# Designing a minibinder for a PRC-barrel protein

The target is a PRC-barrel domain-containing protein from a Candidatus Saccharibacteria bacterium.

Target sequence: MLAMHKSFEGMPIMSLQSGGKLGELATPIIDPRKLQIVAYYAEGPRIHEVSVLHTSDIREVGPLGIIVNDADEIMVADDGLVRLKEVLDFNFTLIGKQVVDDQKKKLGKVIDYTIETDGFTIQKLHVSQSIMKNVMTSSLIIGRAQVVQVTDKEIVVRSAAVPETTGLGQLVNPFRRSKGSLAPE

Starting binder sequence: MSSLLLIIKFQAYYMKYQEGSIDESELYEKYKKFAKKYGIDPNKFEEFIDKIKSRQKKGKYAEF

This is the structural model for those sequences.
Amino acid sequence: MLAMHKSFEGMPIMSLQSGGKLGELATPIIDPRKLQIVAYYAEGPRIHEVSVLHTSDIREVGPLGIIVNDADEIMVADDGLVRLKEVLDFNFTLIGKQVVDDQKKKLGKVIDYTIETDGFTIQKLHVSQSIMKNVMTSSLIIGRAQVVQVTDKEIVVRSAAVPETTGLGQLVNPFRRSKGSLAPE
Amino acid sequence: MSSLLLIIKFQAYYMKYQEGSIDESELYEKYKKFAKKYGIDPNKFEEFIDKIKSRQKKGKYAEF
């Protein structure tokens, strides 16, 4: 299932065991090597220490929120760090990340993205030259397959521009004249 | 509590700042509360942020 990242902001974490709300999703912990959310920070009035929920412990994404087995799935960060430490060392944030093409043209910044909820893989980047979500002057949707590189500073994507067609057609250049008028000798 | 563990715990708020969900003033208020809770110097905000930044891996993370 595809869902927008912003639909997960503040999403309730619900317990199967108790039927109650355990907290809310906060910032995702993204592994930039896989463009995959491996965990979320979890927050709430009963969460007194910095805590995380691994996406592998999410049973379901439902209309009332995300579903986990019980409160034990929300782990204080101290306890589960071996696998998360490597990812946390990237300190990777996707929202606001600069996007450039492979010709170093700046395309804008990530303002949102889509998630495939079966594996929490990031599938599409929403990129804008304006960071105000409701005021967009230029907006691109870039598929995961177009991403060629991720760095600490930027995401590099394949150029979407194809200036010429295959076969006999060509793009019209406003400085070009009819054939023969510029023919060299 | 180790210095590394303190940095990792505060990283949750620093990531919110990087996304633009909170501003620097809000991050500083979070730091003051965090410093009081864990008994660290509330006046060393900039030094603490510099330690978070220095731990971040630099360069290429992935090629597809």
């Amino acid at each position: 299932m595809l869902a927008m990242h912003k639909s997960f902001e503040g999403m309730p974490i619900m317990s199967l065991q108790s039927g109650g709300k355990l907290g809310e999703l906060a910032t995702p912990i993204i592994d930039p090597r896989k463009l995959q959310i491996v965990a979320y920070y979890a927050e709430g009035p009963r969460i007194h220490e910095v805590s995380v929920l691994h996406t592998s412990d999410i049973r379901e994404v439902g209309p009332l929120g995300i579903i986990v087995n019980d409160a034990d799935e929300i782990m204080v960060a101290d306890d589960g760090l071996v696998r998360l430490k490597e990812v946390l060392d990237f300190n990777f944030t996707l929202i606001g990340k600069q996007v450039v093409d492979d010709q170093k043209k700046k395309l804008g910044k990530v303002i949102d993205y889509t998630i495939e909820t079966d594996g929490f893989t990031i599938q599409k980047l929403h990129v804008s030259q304006s960071i105000m979500k409701n005021v967009m002057t230029s907006s691109l949707i870039i598929g995961r397959a177009q991403v060629v590189q991720v760095t600490d500073k930027e995401i590099v994507v394949r150029s979407a521009a194809v200036p010429e067609t295959t076969g006999l057609g060509q793009l019209v250049n406003p400085f070009r004249r009819s054939k023969g008028s510029l023919a060299p000798e | 509590m180790s210095s590394l563990l303190l940095i990792i715990k505060f990283q949750a708020y620093y990531m919110k700042y990087q996304e633009g969900s909170i501003d620097e003033s809000e991050l500083y208020e979070k730091y003051k509360k965090f410093a009081k809770k864990y008994g660290i110097d509330p006046n060393k905000f900039e030094e603490f942020i510099d330690k978070i930044k220095s731990r971040q891996k630099k360069g290429k993370y992935a090629e597809f």

All structures and binding effects described here are inferred by computation, not observed in experiments.

## The binder's tail and first helix

Q: How do the binder edits Gly59His and Phe64Ile affect predicted affinity?

A: It falls sharply, so the starting design remains the template for further edits. Gly59 normally hydrogen-bonds through its backbone to target Asp152, while Phe64 rests against target Leu35, Val147 and Val148. The variant has no reliable modelled placement, leaving either edit a possible cause.

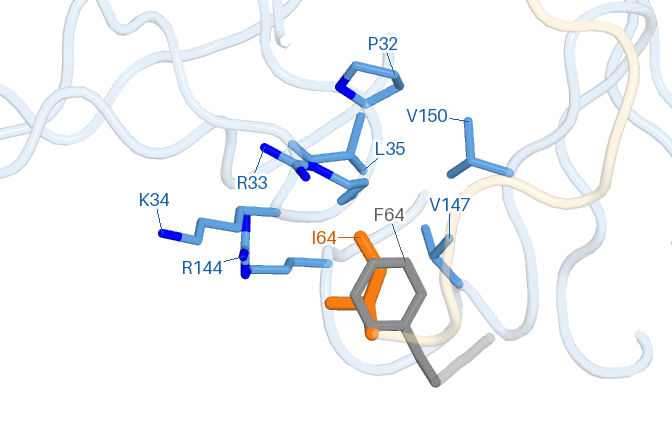
Phe64Ile near target Leu35, Val147 and Val150, with the old side chain gray, the new one orange and target residues blue. In every panel, a dashed line is a polar contact in that particular model; the description keeps to bonds found in a majority of the models.

Q: With Lys9Tyr and Met15Ser, is the binder predicted to hold on as well as before?

A: No, far less well, and the template stays. Lys9 forms salt bridges with target Glu49 and Asp78, and Met15 lies against target Thr27 and Thr93. Losing both a charge and a long nonpolar side chain may be too costly, but no dependable bound structure emerges to show why.

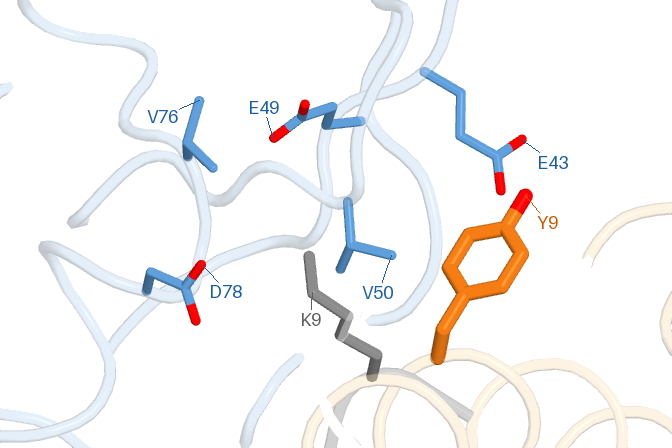
Lys9Tyr near target Glu49, Val50 and Asp78.

Q: Is the Gln11Thr, Phe64Met variant likely to gain or lose affinity?

A: It is predicted to lose affinity and is set aside. Gln11 hydrogen-bonds to target Asn91 and the Leu88 backbone, whereas the shorter threonine only grazes the target. Met64 keeps the backbone bond to target Val148 but no longer packs against that residue. Either loss could matter.

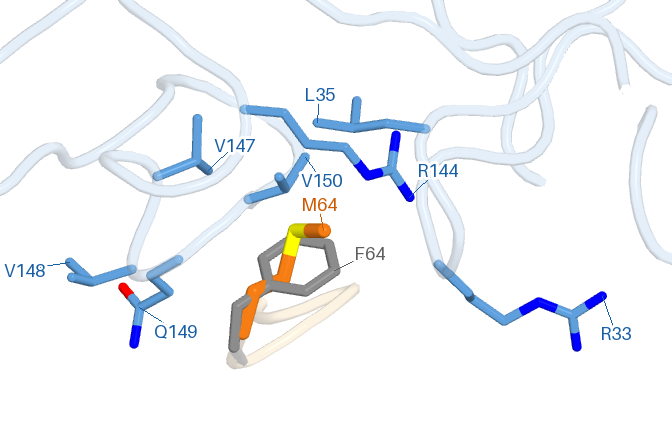
Phe64Met near target Leu35, Val147 and Val148.

Q: Do Leu4Ala and Ala12Leu tend to improve or spoil modelled binding?

A: They spoil it badly, and neither is kept. In the template, Leu4 touches target Lys85 and Ala12 touches target Tyr41. The variant cannot be placed with confidence, so contacts do not explain the result.

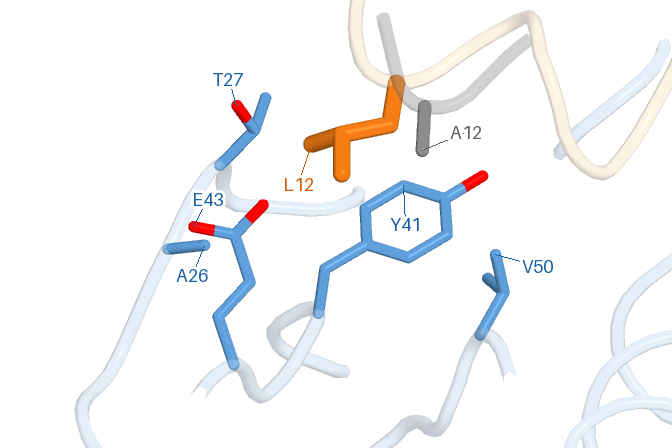
Ala12Leu near target Thr27, Tyr41 and Glu43.

Q: What does Phe64Gly alone do to computed affinity?

A: Affinity decreases, so Phe64 stays. Glycine retains the backbone bond to target Val148 but gives up the ring's packing against Leu35, Val147 and Val148. This hydrophobic patch appears to favor side-chain coverage as well as backbone pairing.

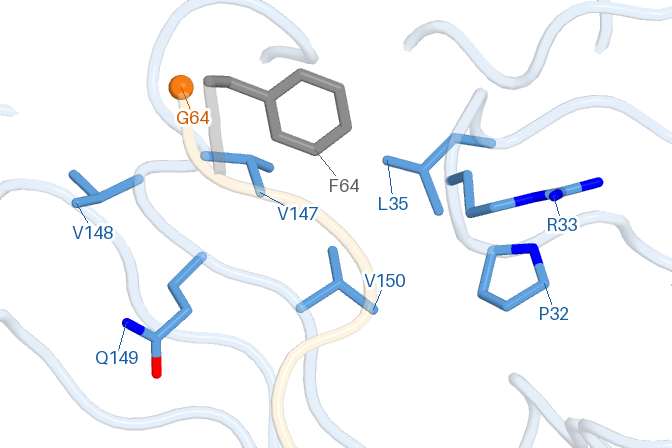
Phe64Gly near target Leu35, Val147 and Val148.

## Around target Tyr41 and Phe90

Q: Is the Ala12Lys variant expected to hold the target as well as the template does?

A: Yes, and even better in the prediction, so it becomes the template. Alanine touches only target Tyr41. Lysine keeps that contact, reaches Val50 and forms a salt bridge with Glu43. Its hydrocarbon stem and charged tip seem to suit a nonpolar surface with an acidic edge.

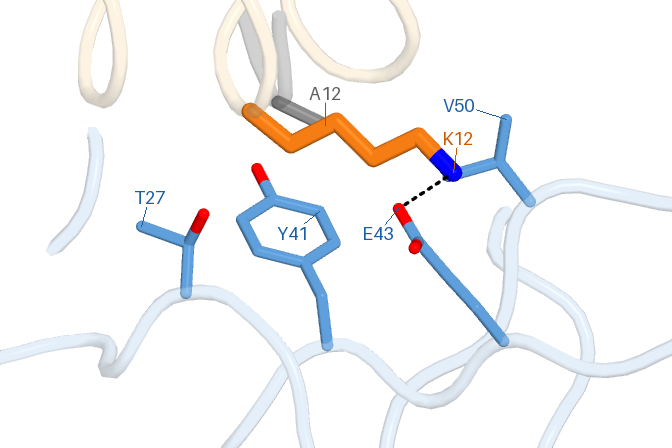
Ala12Lys near target Tyr41, Glu43 and Val50.

Q: Would Tyr61Gln be expected to gain or lose affinity?

A: A large loss is predicted, and Tyr61 stays. The tyrosine nestles among target Pro32, Phe90, Phe92, Val150, Thr151 and Asp152. Glutamine preserves backbone pairing with Val150 but loses packing against Phe92 and Val150, along with the hydrogen bond to the Phe90 backbone. A flexible polar side chain probably fills this largely hydrophobic site poorly.

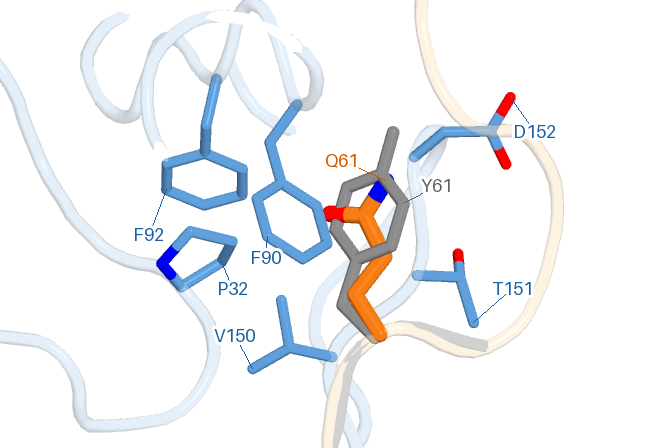
Tyr61Gln near target Pro32, Phe90, Phe92 and Val150.

Q: Does Lys12Phe help or harm predicted binding?

A: It harms it, so the template keeps Lys12. Phenylalanine touches target Ala26, Thr27, Tyr41 and Glu43, but the Glu43 salt bridge and Val50 contact disappear. Binder Ile8 also loses a backbone hydrogen bond to target Tyr41. Nonpolar bulk apparently cannot replace lysine's reach and charge.

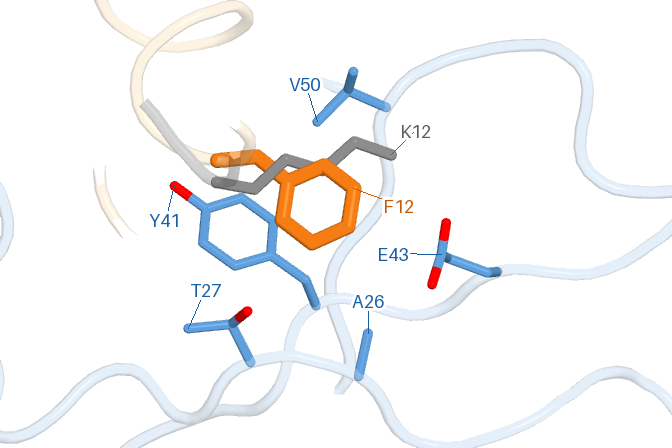
Lys12Phe near target Thr27, Tyr41, Glu43 and Val50.

## The helical face and the neighboring strand

Q: What effect do Gln11Leu and Met15Leu have on modelled affinity?

A: It rises greatly, and both enter the template. Leu11 gives up glutamine's hydrogen bonds and simply rests against target Leu88. Leu15 keeps methionine's contacts with target Thr27 and Thr93 and adds Asn91. Binder Gln18 and Ile52 also gain hydrogen bonds with Asn91. The helix may seat better with nonpolar side chains here, though neither edit can be credited alone.

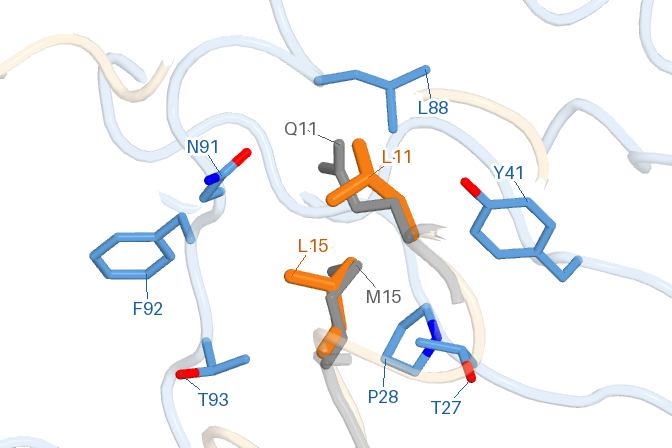
Gln11Leu and Met15Leu near target Thr27, Leu88, Asn91 and Thr93.

Q: Does the Tyr61Val variant hold on as well in the prediction?

A: No, it holds less well and is dropped. Valine still touches target Pro32, Phe90, Val150 and Thr151, but misses Phe92 and Asp152 and cannot hydrogen-bond to the Phe90 backbone. Like glutamine, it suggests that this site favors a large ring reaching Phe92.

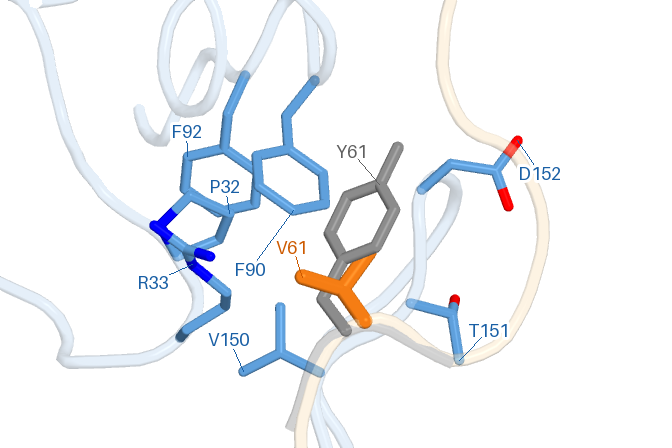
Tyr61Val near target Phe90, Phe92, Val150 and Asp152.

Q: Are Leu5Met and Lys37Arg likely to raise or lower affinity?

A: Likely neither: predicted affinity holds, and the template is unchanged. Met5 adds target Leu81 to leucine's contact with Asp78. Arg37 keeps lysine's bond to the target His48 backbone and adds a salt bridge with Glu49. Meanwhile, binder Tyr61 loses its hydrogen bond to target Phe90. New contacts need not produce a net gain.

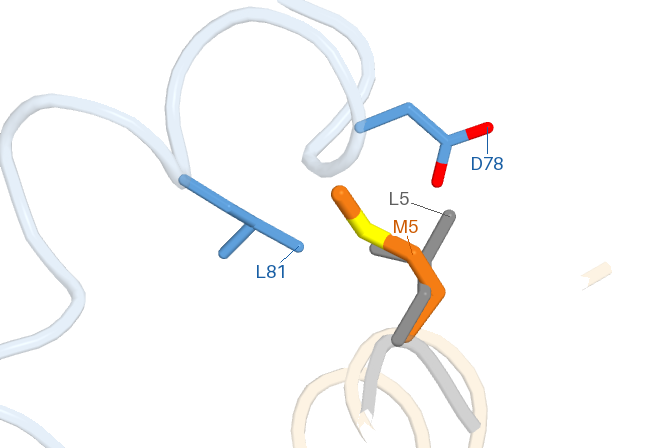
Leu5Met near target Asp78 and Leu81.

Q: Does pairing Leu5Met with Ile8Tyr improve or spoil computed binding?

A: It improves it, and both edits join the template. Met5 again reaches target Leu81. Tyr8 keeps isoleucine's contacts with target Leu81 and Leu88, extends to Lys85 and Asp89, and hydrogen-bonds to Asp89. A ring with a polar tip plausibly suits this mixed surface. The previous design points toward Tyr8 as the main contributor, but it is not tested alone.

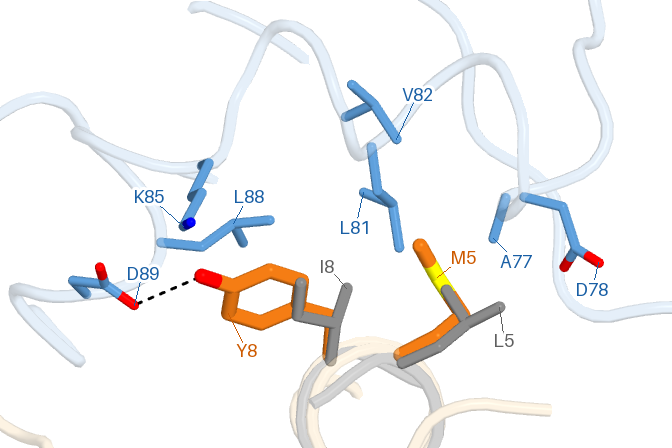
Leu5Met and Ile8Tyr near target Leu81, Lys85, Leu88 and Asp89.

Q: How does predicted affinity respond to Leu11Gln and Glu19Trp?

A: It drops steeply, and both are discarded. Gln11 regains its hydrogen bonds to target Leu88 and Asn91. Trp19 removes a like-charge pairing with target Glu9 and spreads from Ile95 onto His5, Pro28 and Thr93. Yet binder Leu15 loses target Thr93, and binder Gln18 loses its bond to the target Asn91 backbone. This fits a preference for Leu11, though the bulky tryptophan could also be responsible.

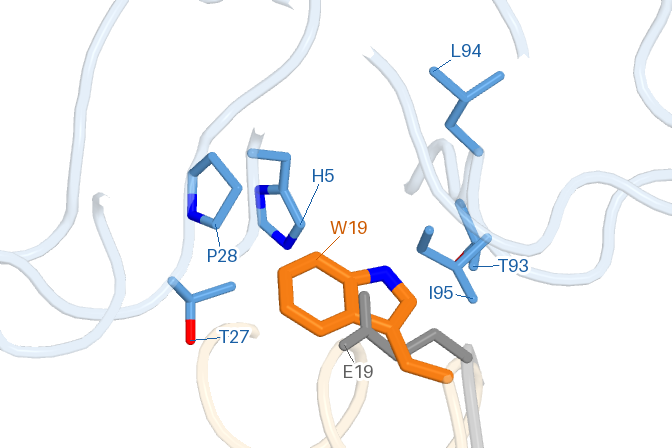
Glu19Trp near target His5, Pro28, Thr93 and Ile95.

## The binder's second and third helices

Q: With Arg55Ile and Gln56Leu, is the binder expected to keep its hold?

A: No, its predicted hold is far weaker, and the template stands. Ile55 hardly reaches target Asp89, with which arginine forms a salt bridge. Leu56 still touches target Asn91 but cannot make glutamine's hydrogen bond to the Phe90 backbone. Binder Gln18 and Ile52 lose bonds with target Asn91 too, suggesting a wider disturbance at this polar edge.

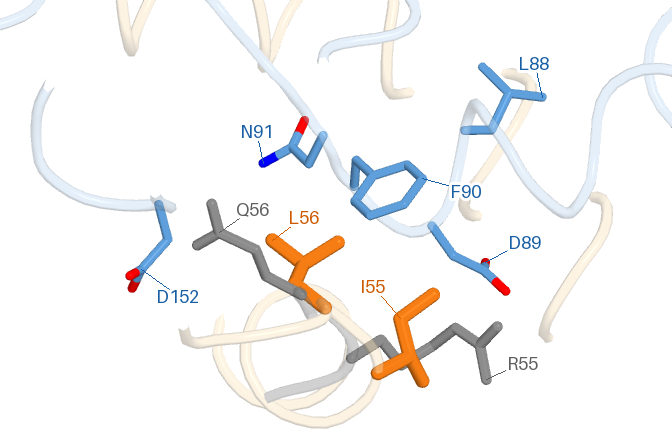
Arg55Ile and Gln56Leu near target Asp89, Phe90 and Asn91.

Q: Is the Tyr38Ile, Arg55Gln variant likely to gain or lose affinity?

A: Predicted affinity is about the same, so the template stays. Ile38 lacks tyrosine's hydrogen bond to target Glu49, and Gln55 only brushes target Asp89. The Arg55 salt bridge therefore seems dispensable. The previous design's loss more likely stems from replacing Gln56, from isoleucine itself at position 55, or from both.

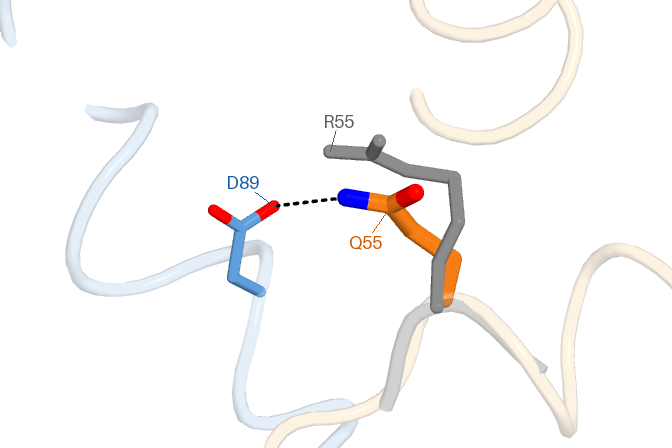
Arg55Gln near target Asp89.

Q: Does Tyr38Phe tend to improve or spoil modelled binding?

A: It seems to do neither, and Tyr38 remains. Without the hydroxyl, the bond to target Glu49 disappears and the ring makes no lasting target contact. As in the previous design, binder Lys9 also loses its salt bridge with Glu49. These interactions appear to contribute little.

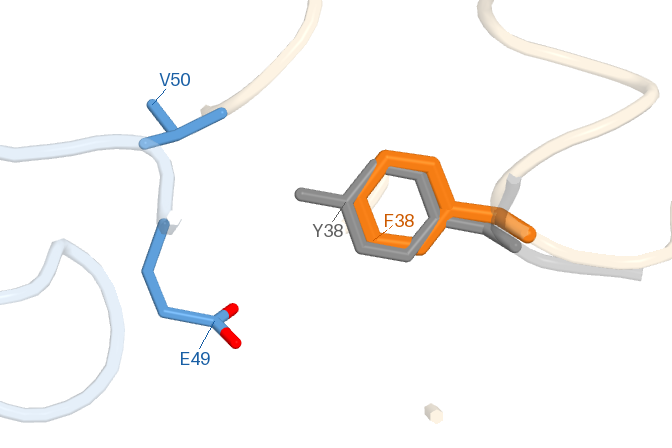
Tyr38Phe near target Glu49 and Val50.

## The interface as a whole

The best design carries Leu5Met, Ile8Tyr, Gln11Leu, Ala12Lys and Met15Leu, all in the first helix. It is predicted to bind far better than the starting design, with a confidently modelled interface.

Final binder sequence: MSSLMLIYKFLKYYLKYQEGSIDESELYEKYKKFAKKYGIDPNKFEEFIDKIKSRQKKGKYAEF

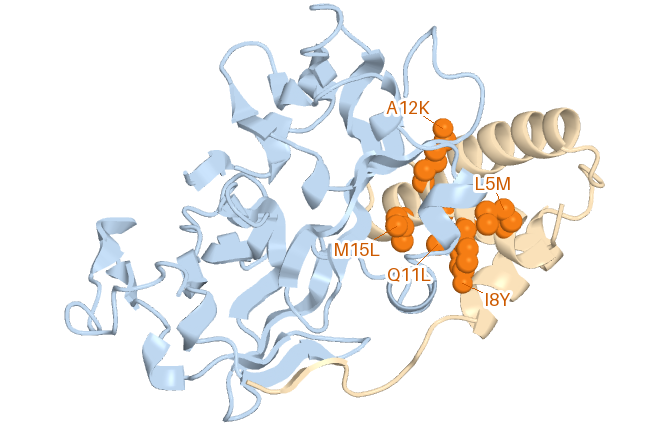
The final complex, with the target pale blue, the binder pale orange and side chains that differ from the start as orange spheres.

Q: What do the predictions favor in a binder for this target?

A: They favor a close-fitting helix together with a short strand paired to the target's backbone. On the helix, lysine at binder position 12 lies across target Tyr41 and Val50 to reach Glu43. Leucines at 11 and 15, supported as a pair, cover target Leu88, Thr27, Asn91 and Thr93. Tyrosine at 8, accompanied by methionine at 5, spans the target surface from Leu81 to Asp89.

At the binder's far end, the predictions favor tyrosine at 61 against target Phe90 and Phe92, and phenylalanine at 64 on the Leu35 and Val147 patch. Keeping Gln56 for its bond to the target Phe90 backbone is prudent, although the evidence is indirect. Contacts with target Glu49 and the Arg55 salt bridge look optional.

The predictions disfavor shrinking the aromatic side chains at 61 and 64, trading Lys12 for a nonpolar ring, and making 55 and 56 hydrophobic together. Edits at binder positions 4, 9, 19 and 59 fare poorly only in combination with others, so their individual requirements remain open.